# Antibody swaps against a Paludibaculum monooxygenase

The target is antibiotic biosynthesis monooxygenase from Paludibaculum, possibly a single domain of it: MIAQPGKEEMVRQELLSLIEPTRAEAGNVDYFLHESIESPGHFLFYENWVSEEALAEHAQTPYLQRLGSLVPVMLTGAPRLFKLRRLA

The starting antibody Fv, numbered sequentially along each chain, is: VH: QVQLVQSGAEVKKPGASVKVSCRASGYSITDYYMSWVRQAPGQGLEWMGWISAAARATDYSQKLQGRVTMTTDTSTNTVYMELRTLQSDDTAVYYCARIVLDIFSEGQRGTLDVWGQGTTVTVSS VL: DVVMTQSPLSLPVTLGQPASISCRSSQSLVDSDGNNYLNWFQQGPGQSPRRLIYKASNRASGVPDRFSGSGSGTDFTLKISRVEAEDVGVYYCMQTFQSPWTFGGGTKVEIK

Predicted complex (target, then binder):
Amino acid sequence: MIAQPGKEEMVRQELLSLIEPTRAEAGNVDYFLHESIESPGHFLFYENWVSEEALAEHAQTPYLQRLGSLVPVMLTGAPRLFKLRRLA
Amino acid sequence: QVQLVQSGAEVKKPGASVKVSCRASGYSITDYYMSWVRQAPGQGLEWMGWISAAARATDYSQKLQGRVTMTTDTSTNTVYMELRTLQSDDTAVYYCARIVLDIFSEGQRGTLDVWGQGTTVTVSS
Amino acid sequence: DVVMTQSPLSLPVTLGQPASISCRSSQSLVDSDGNNYLNWFQQGPGQSPRRLIYKASNRASGVPDRFSGSGSGTDFTLKISRVEAEDVGVYYCMQTFQSPWTFGGGTKVEIK
């Protein structure tokens, strides 16, 4: 996720607001927010979910839907989702 | 429980305007887009556009551009649709419907998950 | 604009028998991730529409499992495995791939 120029603090606060409600979801295992040291305003979530269904339910929550509604005004594009398998 | 409750039926003359309200309960209108869809008597469904309260943005169908205005009042959790310069072919049932976005998709794609009960607007001389 | 074409326009069915409704779009509704932005709604007599299927094949919450959606790209199908009396009404497909969002013309399902 990359904030539009001048929107970095707004994006940071919106993303931070997702932490507590997300970690309270029964299907959430891990949910960590990172900001690039080299490129402030570039954000990454590291997440673990019990199932793909749990992740799909998360995406439909009010707080994720709020984030989605703000994409055109605070982010340079839609968030990229990468589904990964842990090797180590 | 998520509900959308619309204002009551209206009868209007050609050239007038109508403003239909859609009050949400069970969620905040700042969290979801809202779409308006209408249905003329005995006809199919026609998408009119959407509004985002959070983004303060709208997208209107080109057919209605210039005649339609959508607004929100977050203090009452209500979305409004105003259609101006009414004609007889604007006679329809008007629905609000909540949009659920696919947030990982380009282009603001999604679906309509909850519909209001409908508001009948009759335009007659 | 994306044109959505449904068939048949009218579908008389016998209780307990299967029913199938076709929807075709004038252009592909699939995105780069393979998602098809095709929705199905049911409108009972005198009622608001209700969502049945989103993204071509996902059943909405509370929708009985006798409803299923399939298809990809431009050709989509809604199936009811065993029709019940409550399934009467008009069924609409809708694309949400690009603005303006557009509906099919509807298929009226009635018990014969």
């Amino acid at each position: 996720m990359i904030a539009q120029p001048g929107k970095e603090e707004m994006v940071r606060q919106e993303l931070l607001s997702l932490i507590e409600p997300t970690r309270a979801e029964a299907g959430n295992v891990d949910y960590f927010l990172h900001e690039s040291i080299e490129s402030p305003g570039h954000f990454l979530f590291y997440e673990n979910w019990v199932s793909e269904e749990a992740l799909a339910e998360h995406a439909q929550t009010p707080y994720l839907q709020r984030l989605g509604s703000l994409v055109p005004v605070m982010l340079t594009g839609a968030p990229r989702l990468f589904k990964l398998r842990r090797l180590a | 429980q998520v509900q959308l409750v619309q204002s009551g039926a209206e009868v209007k003359k050609p050239g007038a305007s109508v403003k239909v309200s859609c009050r949400a309960s069970g969620y905040s209108i700042t969290d979801y887009y809202m779409s308006w869809v209408r249905q003329a008597p005995g006809q199919g469904l026609e998408w009119m556009g959407w509004i985002s309260a959070a983004a303060r943005a709208t997208d209107y169908s080109q057919k209605l551009q210039g005649r339609v205005t959508m607004t929100t009042d977050t203090s009452t959790n209500t979305v409004y649709m105003e259609l101006r310069t009414l004609q007889s072919d604007d006679t329809a049932v008007y629905y609000c419907a909540r949009i659920v976005l696919d947030i990982f998709s380009e282009g603001q794609r999604g679906t309509l998950d909850v519909w209001g009960q409908g508001t009948t607007v009759t335009v007659s001389s | 604009d994306v044109v959505m074409t449904q068939s048949p326009l009218s579908l008389p069915v016998t209780l307990g028998q299967p029913a199938s409704i076709s929807c075709r779009s004038s252009q592909s509704l699939v995105d780069s991730d393979g998602n098809n932005y095709l929705n199905w709604f049911q409108q009972g007599p005198g009622q608001s529409p209700r969502r049945l299927i989103y993204k071509a094949s996902n059943r909405a919450s509370g929708v009985p499992d006798r409803f299923s959606g399939s298809g990809s790209g431009t050709d989509f199908t809604l199936k009811i495995s065993r029709v019940e009396a409550e399934d009467v009404g008009v069924y609409y497909c809708m694309q949400t791939f690009q603005s303006p969002w557009t509906f099919g013309g509807g298929t009226k399902v009635e018990i014969k």

All structures and binding outcomes here are computed predictions, not measurements.

## Heavy Phe104Ile

Heavy Phe104, in CDR-H3, rests against target loop residues Pro79 and Leu81. Should we expect isoleucine to boost binding over the starting design, our first reference?

No, expect a decline. Ile104 keeps Leu81 but loses Pro79, suggesting that this position needs to engage both.

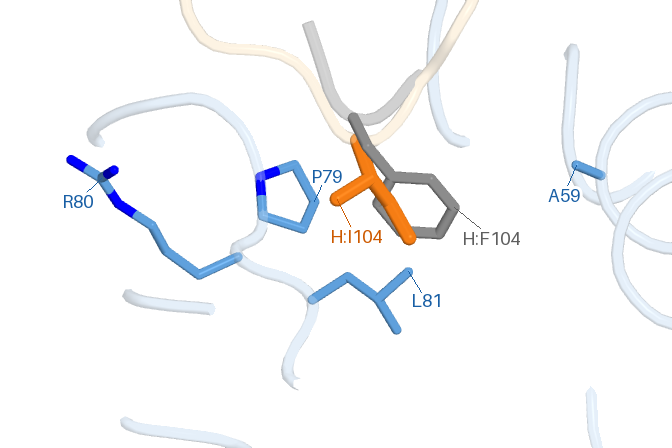
Heavy Phe104Ile near target Pro79 and Leu81, with the old side chain gray, the new one orange and target residues blue. In every panel, a dashed line is a polar contact in that particular model; the text follows the consensus of the predictions, so the two can differ.

## Heavy Ile99Phe + Ile103Met

In CDR-H3, heavy Ile99 grazes target Gln65, while Ile103 nestles against helical Ala59, Leu64 and Gly68. Could these swaps give a tighter hold?

No, the predicted hold is looser. Phe99 still only grazes Gln65. Met103 keeps Leu64 and Gly68 and trades Ala59 for Leu67 and Pro79. Flexible methionine may fit less snugly, but either swap could be responsible.

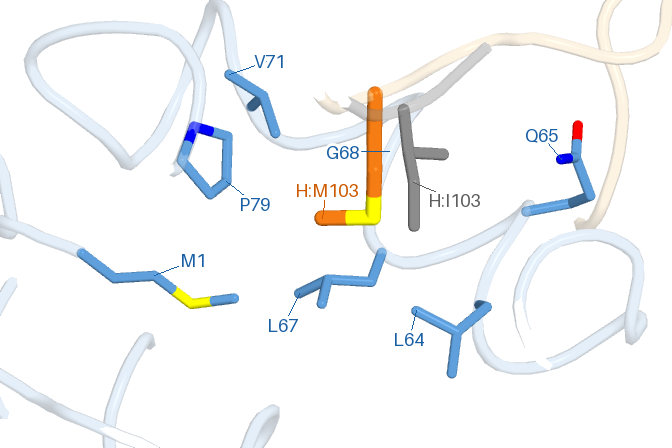
Heavy Ile103Met near target Leu64, Leu67, Gly68 and Pro79.

## Heavy Ala54Lys

Heavy Ala54, in CDR-H2, touches target Leu70. Is lysine harmful or helpful?

Harmful, according to the prediction. Lys54 still touches Leu70, and heavy Asp31 even gains a salt bridge to target Arg66. A positive charge near that leucine and arginine may cost more than the bridge returns.

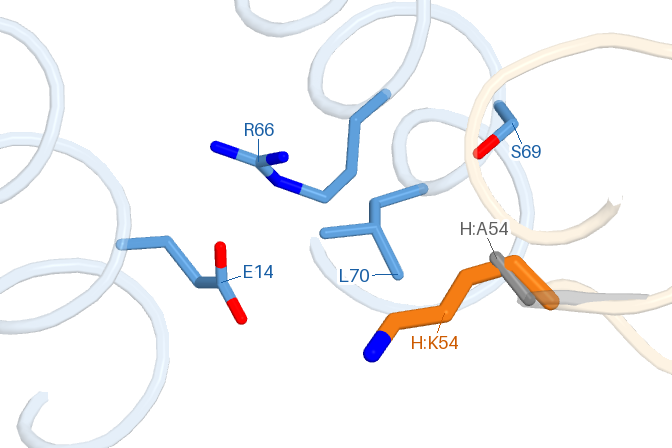
Heavy Ala54Lys near target Arg66 and Leu70.

## Heavy Ile99Asp

Heavy Ile99 makes only glancing contact with target Gln65. Does an aspartate variant retain, exceed or fall short of the reference's binding?

It is predicted to fall short. Asp99 cannot be placed with confidence, so contacts offer no explanation. Isoleucine may help support the CDR-H3 loop.

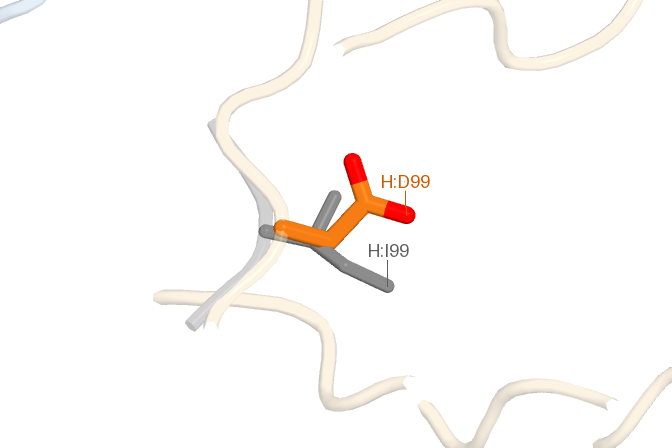
Heavy Ile99Asp, with no target residue close enough to draw.

## Heavy Leu101Phe + Gln108Gly

In CDR-H3, heavy Leu101 lies against target Gly68 and hydrogen-bonds through its backbone to Gln65, while Gln108 brushes Pro72. Does this double variant outperform the reference?

No, it is predicted to underperform by a wide margin. Neither new residue has a reliable modelled position. The ring may crowd the helix, or glycine may loosen the loop.

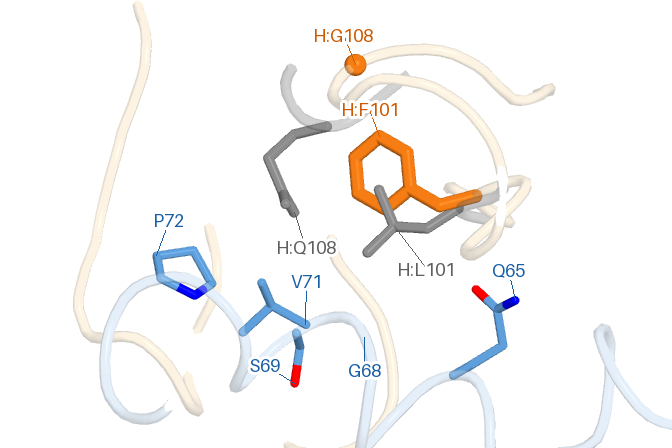
Heavy Leu101Phe + Gln108Gly near target Gln65, Gly68 and Pro72.

## Heavy Tyr32Arg

Heavy Tyr32, in CDR-H1, packs against target Pro62 and Gln65 and hydrogen-bonds to the Gln60 backbone. Should we expect arginine to boost binding?

No, a decline is expected. Arg32 keeps the Gln60 bond and Gln65 packing and adds a bond to Gln65, but loses Pro62. An aromatic face against proline seems worth more than another polar contact.

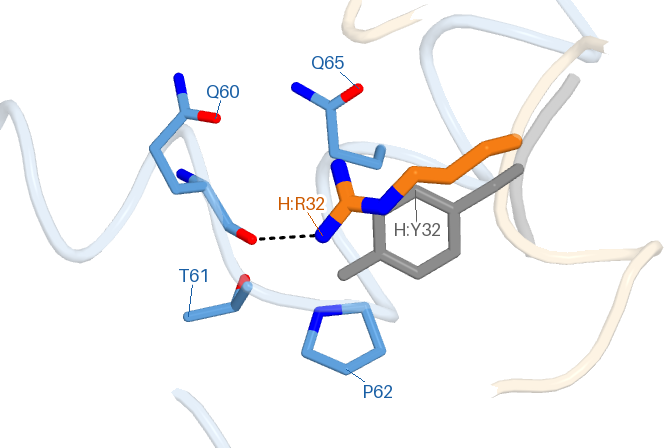
Heavy Tyr32Arg near target Gln60, Pro62 and Gln65.

## Heavy Phe104Trp

Heavy Phe104 spans target Pro79 and Leu81. Could tryptophan tighten the hold?

No, the modelled hold stays similar. Trp104 covers the same pair, and heavy Glu106 gains packing and a hydrogen bond at target Ala78. The larger ring seems tolerated but unnecessary, and Phe104 stays.

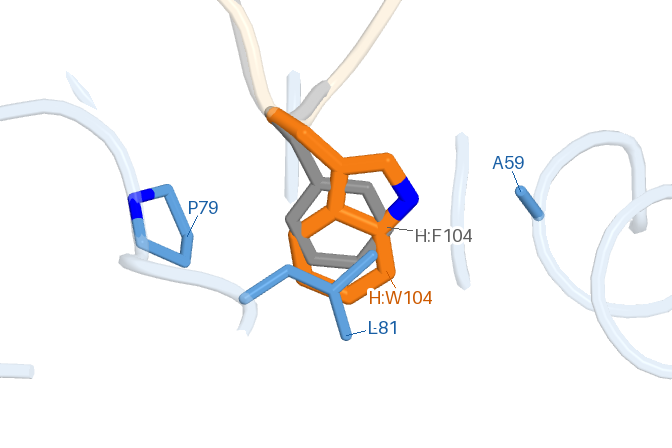
Heavy Phe104Trp near target Pro79 and Leu81.

## Heavy Glu106Trp

Heavy Glu106, in CDR-H3, just reaches target Ala78. Is tryptophan harmful or helpful here?

Harmful, the prediction suggests. Trp106 finds no lasting contact, so its large, greasy surface may simply be left exposed.

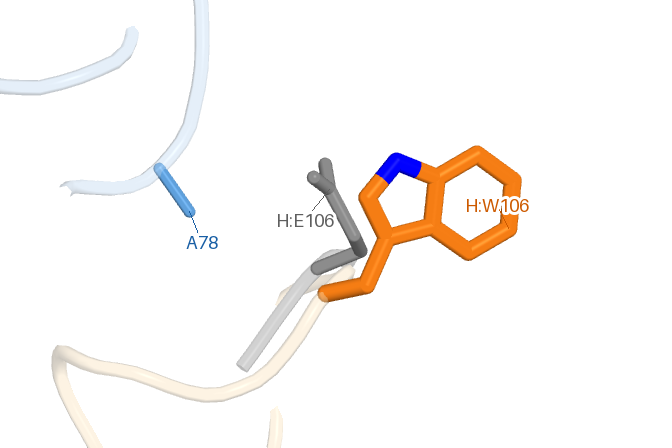
Heavy Glu106Trp near target Ala78.

## Light Tyr54Lys

Light Tyr54, a framework residue, skims target Gln60. Does a lysine variant retain, exceed or fall short of the reference's binding?

It retains it, as computed. Lys54 is just as marginal, suggesting little depends on this contact. The swap is not kept.

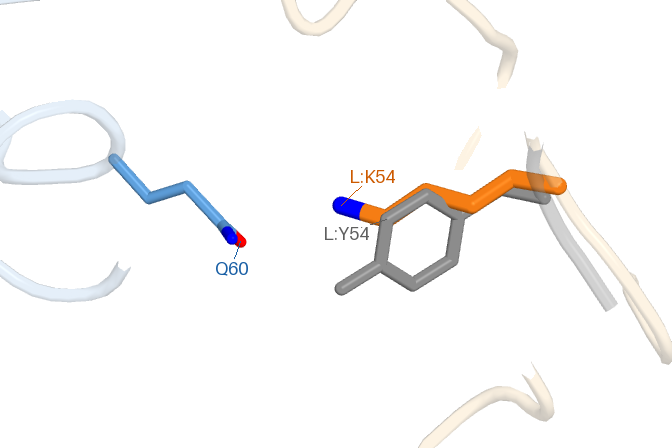
Light Tyr54Lys near target Gln60.

## Heavy Val100Leu + Phe104Asn

In CDR-H3, heavy Val100 scarcely reaches target Gln60 and Gln65, while Phe104 covers Pro79 and Leu81. Is it correct that this variant outperforms the reference?

Yes, it is predicted to, and it becomes the new reference. The longer Leu100 packs against both glutamines. Asn104 keeps Leu81 and hydrogen-bonds to the Pro79 backbone, engaging both residues without a ring. Either swap, or both, could explain the gain.

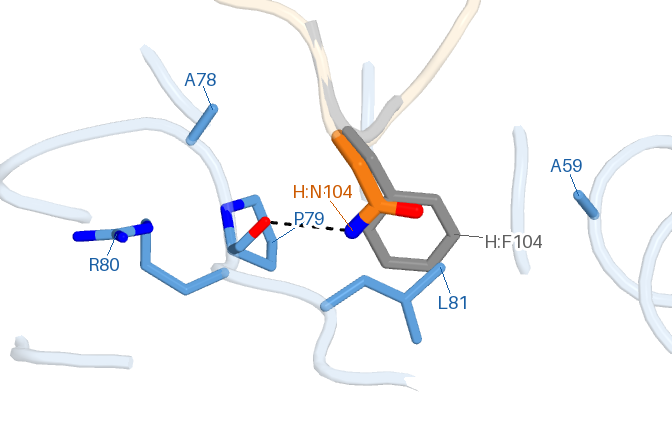
Heavy Phe104Asn near target Pro79 and Leu81.

## Heavy Ala57Leu

Heavy Ala57, in CDR-H2, has no consistent target contact. Should we expect leucine to boost binding?

Yes, a boost is predicted, and Leu57 joins the reference. It reaches target Pro72 and Val73, and heavy Ala55 regains its starting contact with Val73. Leucine probably buries a nonpolar patch that alanine is too short to cover.

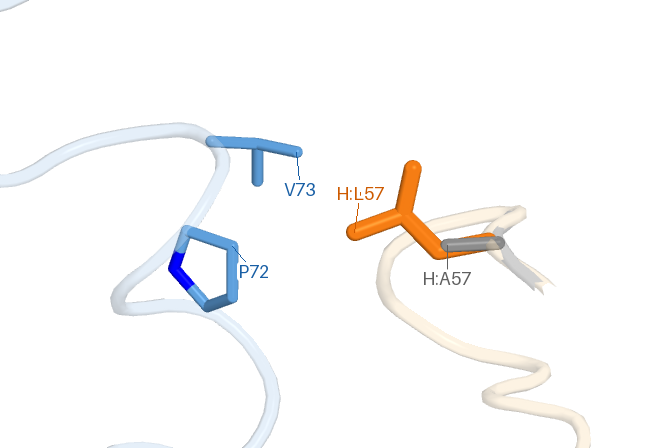
Heavy Ala57Leu near target Pro72 and Val73.

## Heavy Leu101His

Heavy Leu101 sits against target Gly68, with its backbone bonded to Gln65. Could histidine give a tighter hold?

No, a looser one is predicted. The backbone bond survives, but the Gly68 packing goes, as does heavy Ile103's contact with target Ala59. Glycine leaves the helix backbone exposed, and leucine seems to fit that surface better than a flat ring.

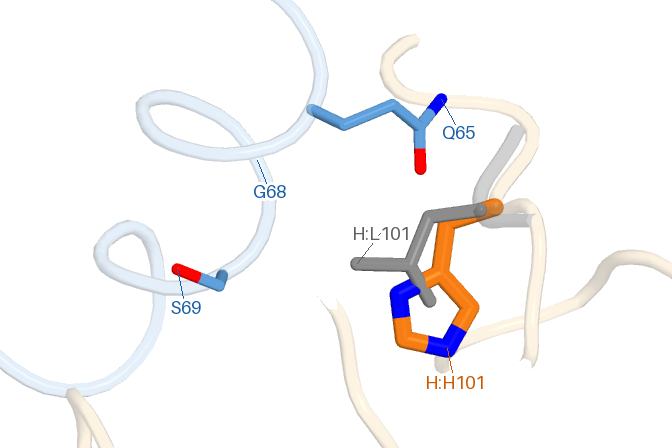
Heavy Leu101His near target Gln65 and Gly68.

## Heavy Tyr32Phe

Heavy Tyr32 sets its ring against target Pro62 and Gln65 and bonds to the Gln60 backbone. Is removing its hydroxyl harmful or helpful?

Neither, by prediction. Phe32 loses the bond but keeps both ring contacts, while heavy Gln108 slips off target Pro72. Together with the arginine result, this suggests the ring matters most. Tyr32 stays.

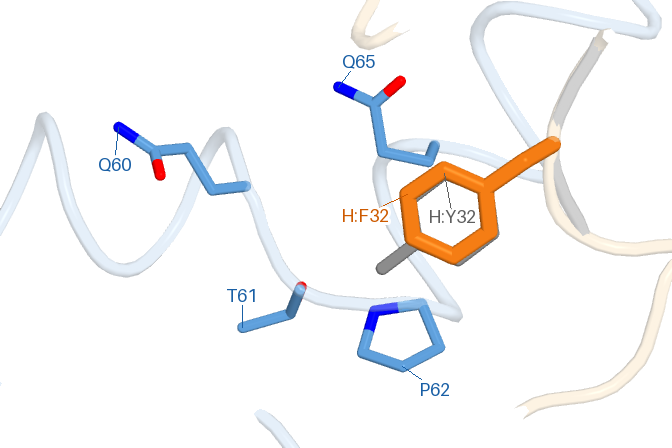
Heavy Tyr32Phe near target Gln60, Pro62 and Gln65.

## Light Asp33Tyr

Light Asp33, in CDR-L1, makes no stable target contact. Does a tyrosine variant retain, exceed or fall short of the reference's binding?

It is expected to retain it. Tyr33 packs against target Leu81 and hydrogen-bonds to its backbone, but heavy Ile103 and Glu106 lose their packing with target Ala59 and Ala78, respectively. Gains and losses may cancel, and the swap is dropped.

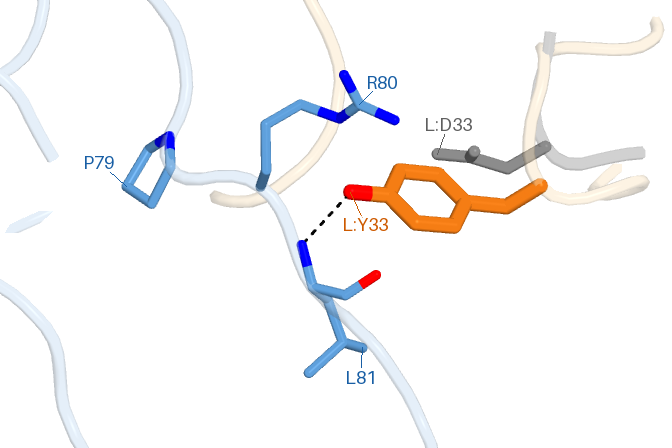
Light Asp33Tyr near target Leu81.

## Heavy Tyr33His + Leu101Phe

In the reference, heavy Tyr33 of CDR-H1 touches target Ser69 and hydrogen-bonds to its backbone. Heavy Leu101 covers Gly68 and bonds to Gln65. Does this variant outperform the reference?

No, its predicted binding is far weaker. His33 touches Ser69 without the bond, Phe101 keeps its bond but loses Gly68, and heavy Ile103 trades target Ala59 for Leu67. Phe101 appears in both large declines, making it a suspect, though it is never tested alone.

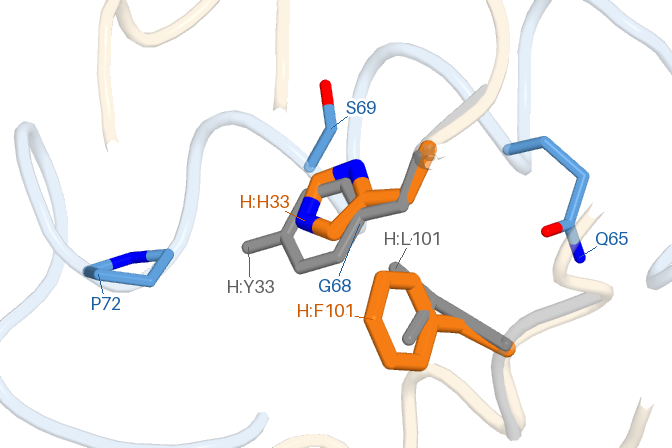
Heavy Tyr33His + Leu101Phe near target Gln65, Gly68 and Ser69.

## Heavy Tyr33Ile

Heavy Tyr33 both packs against target Ser69 and bonds to its backbone. Should we expect isoleucine to boost binding?

Yes, a boost is expected, and this becomes the reference. Ile33 keeps the packing and gives up the bond. Heavy Gln108 gains a hydrogen bond to the target's Gly68 backbone, and heavy Ile103 gains Gln65 while leaving Ala59 and Pro79. A compact aliphatic side chain may let CDR-H3 settle better against the helix.

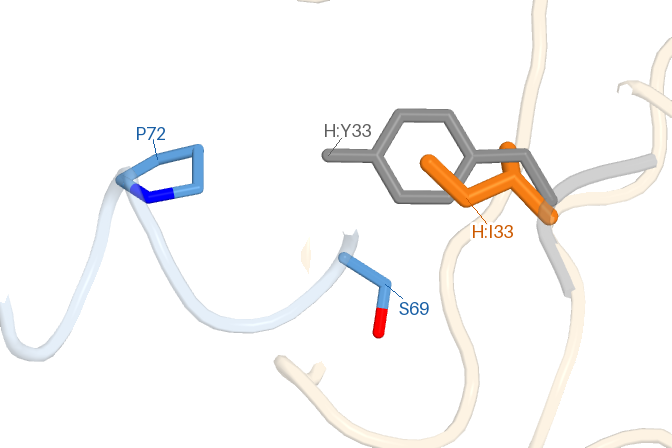
Heavy Tyr33Ile near target Ser69 and Pro72.

## Light Asp33Tyr, with heavy Ile33 in place

Light Asp33 still lacks a lasting contact. Could tyrosine tighten the hold of this newer reference?

No, the computed hold stays similar. Tyr33 again bonds to the target's Leu81 backbone, now without packing against it. The bond may only repay the cost of displacing water, and Asp33 stays.

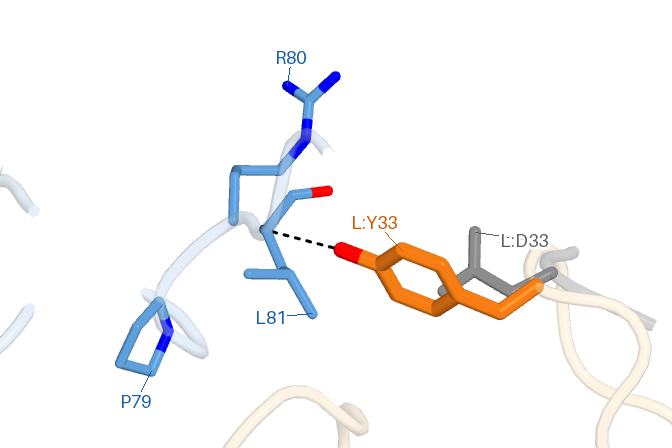
Light Asp33Tyr near target Pro79, Arg80 and Leu81.

## What this target wants

The best design carries heavy Tyr33Ile + Ala57Leu + Val100Leu + Phe104Asn. It is predicted to bind far better than the start, with a confidently modelled interface.

Its sequence is: VH: QVQLVQSGAEVKKPGASVKVSCRASGYSITDYIMSWVRQAPGQGLEWMGWISAAARLTDYSQKLQGRVTMTTDTSTNTVYMELRTLQSDDTAVYYCARILLDINSEGQRGTLDVWGQGTTVTVSS VL: DVVMTQSPLSLPVTLGQPASISCRSSQSLVDSDGNNYLNWFQQGPGQSPRRLIYKASNRASGVPDRFSGSGSGTDFTLKISRVEAEDVGVYYCMQTFQSPWTFGGGTKVEIK

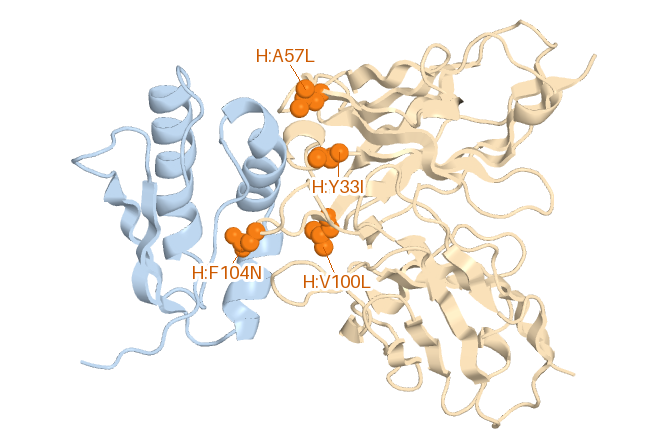
The final complex, with the target pale blue, the binder pale orange and side chains that differ from the start as orange spheres.

The predictions favor a heavy-chain interface with mostly nonpolar side chains along the target's helical surface. They favor an aromatic ring at heavy 32 against target Pro62, isoleucine at 33 against Ser69, alanine at 54 beside Leu70, and leucine at 57 over Pro72 and Val73. In CDR-H3, they favor Leu101 and Ile103 around target Gly68, with Leu100 against Gln60 and Gln65, although the swaps at 100 and 103 are only tested in pairs.

Polar groups fit where they meet the target's backbone: heavy Asn104 at Pro79, Glu106 at Ala78 and Gln108 at Gly68. Position 104 seems to need contact with both Pro79 and Leu81, through either a ring or a hydrogen bond plus packing.

The predictions argue against lysine at heavy 54, arginine at 32, aspartate at 99, rings at 101, isoleucine at 104 and tryptophan at 106. The light-chain swaps tried make little predicted difference, and an added hydrogen bond or salt bridge is no guarantee of a gain.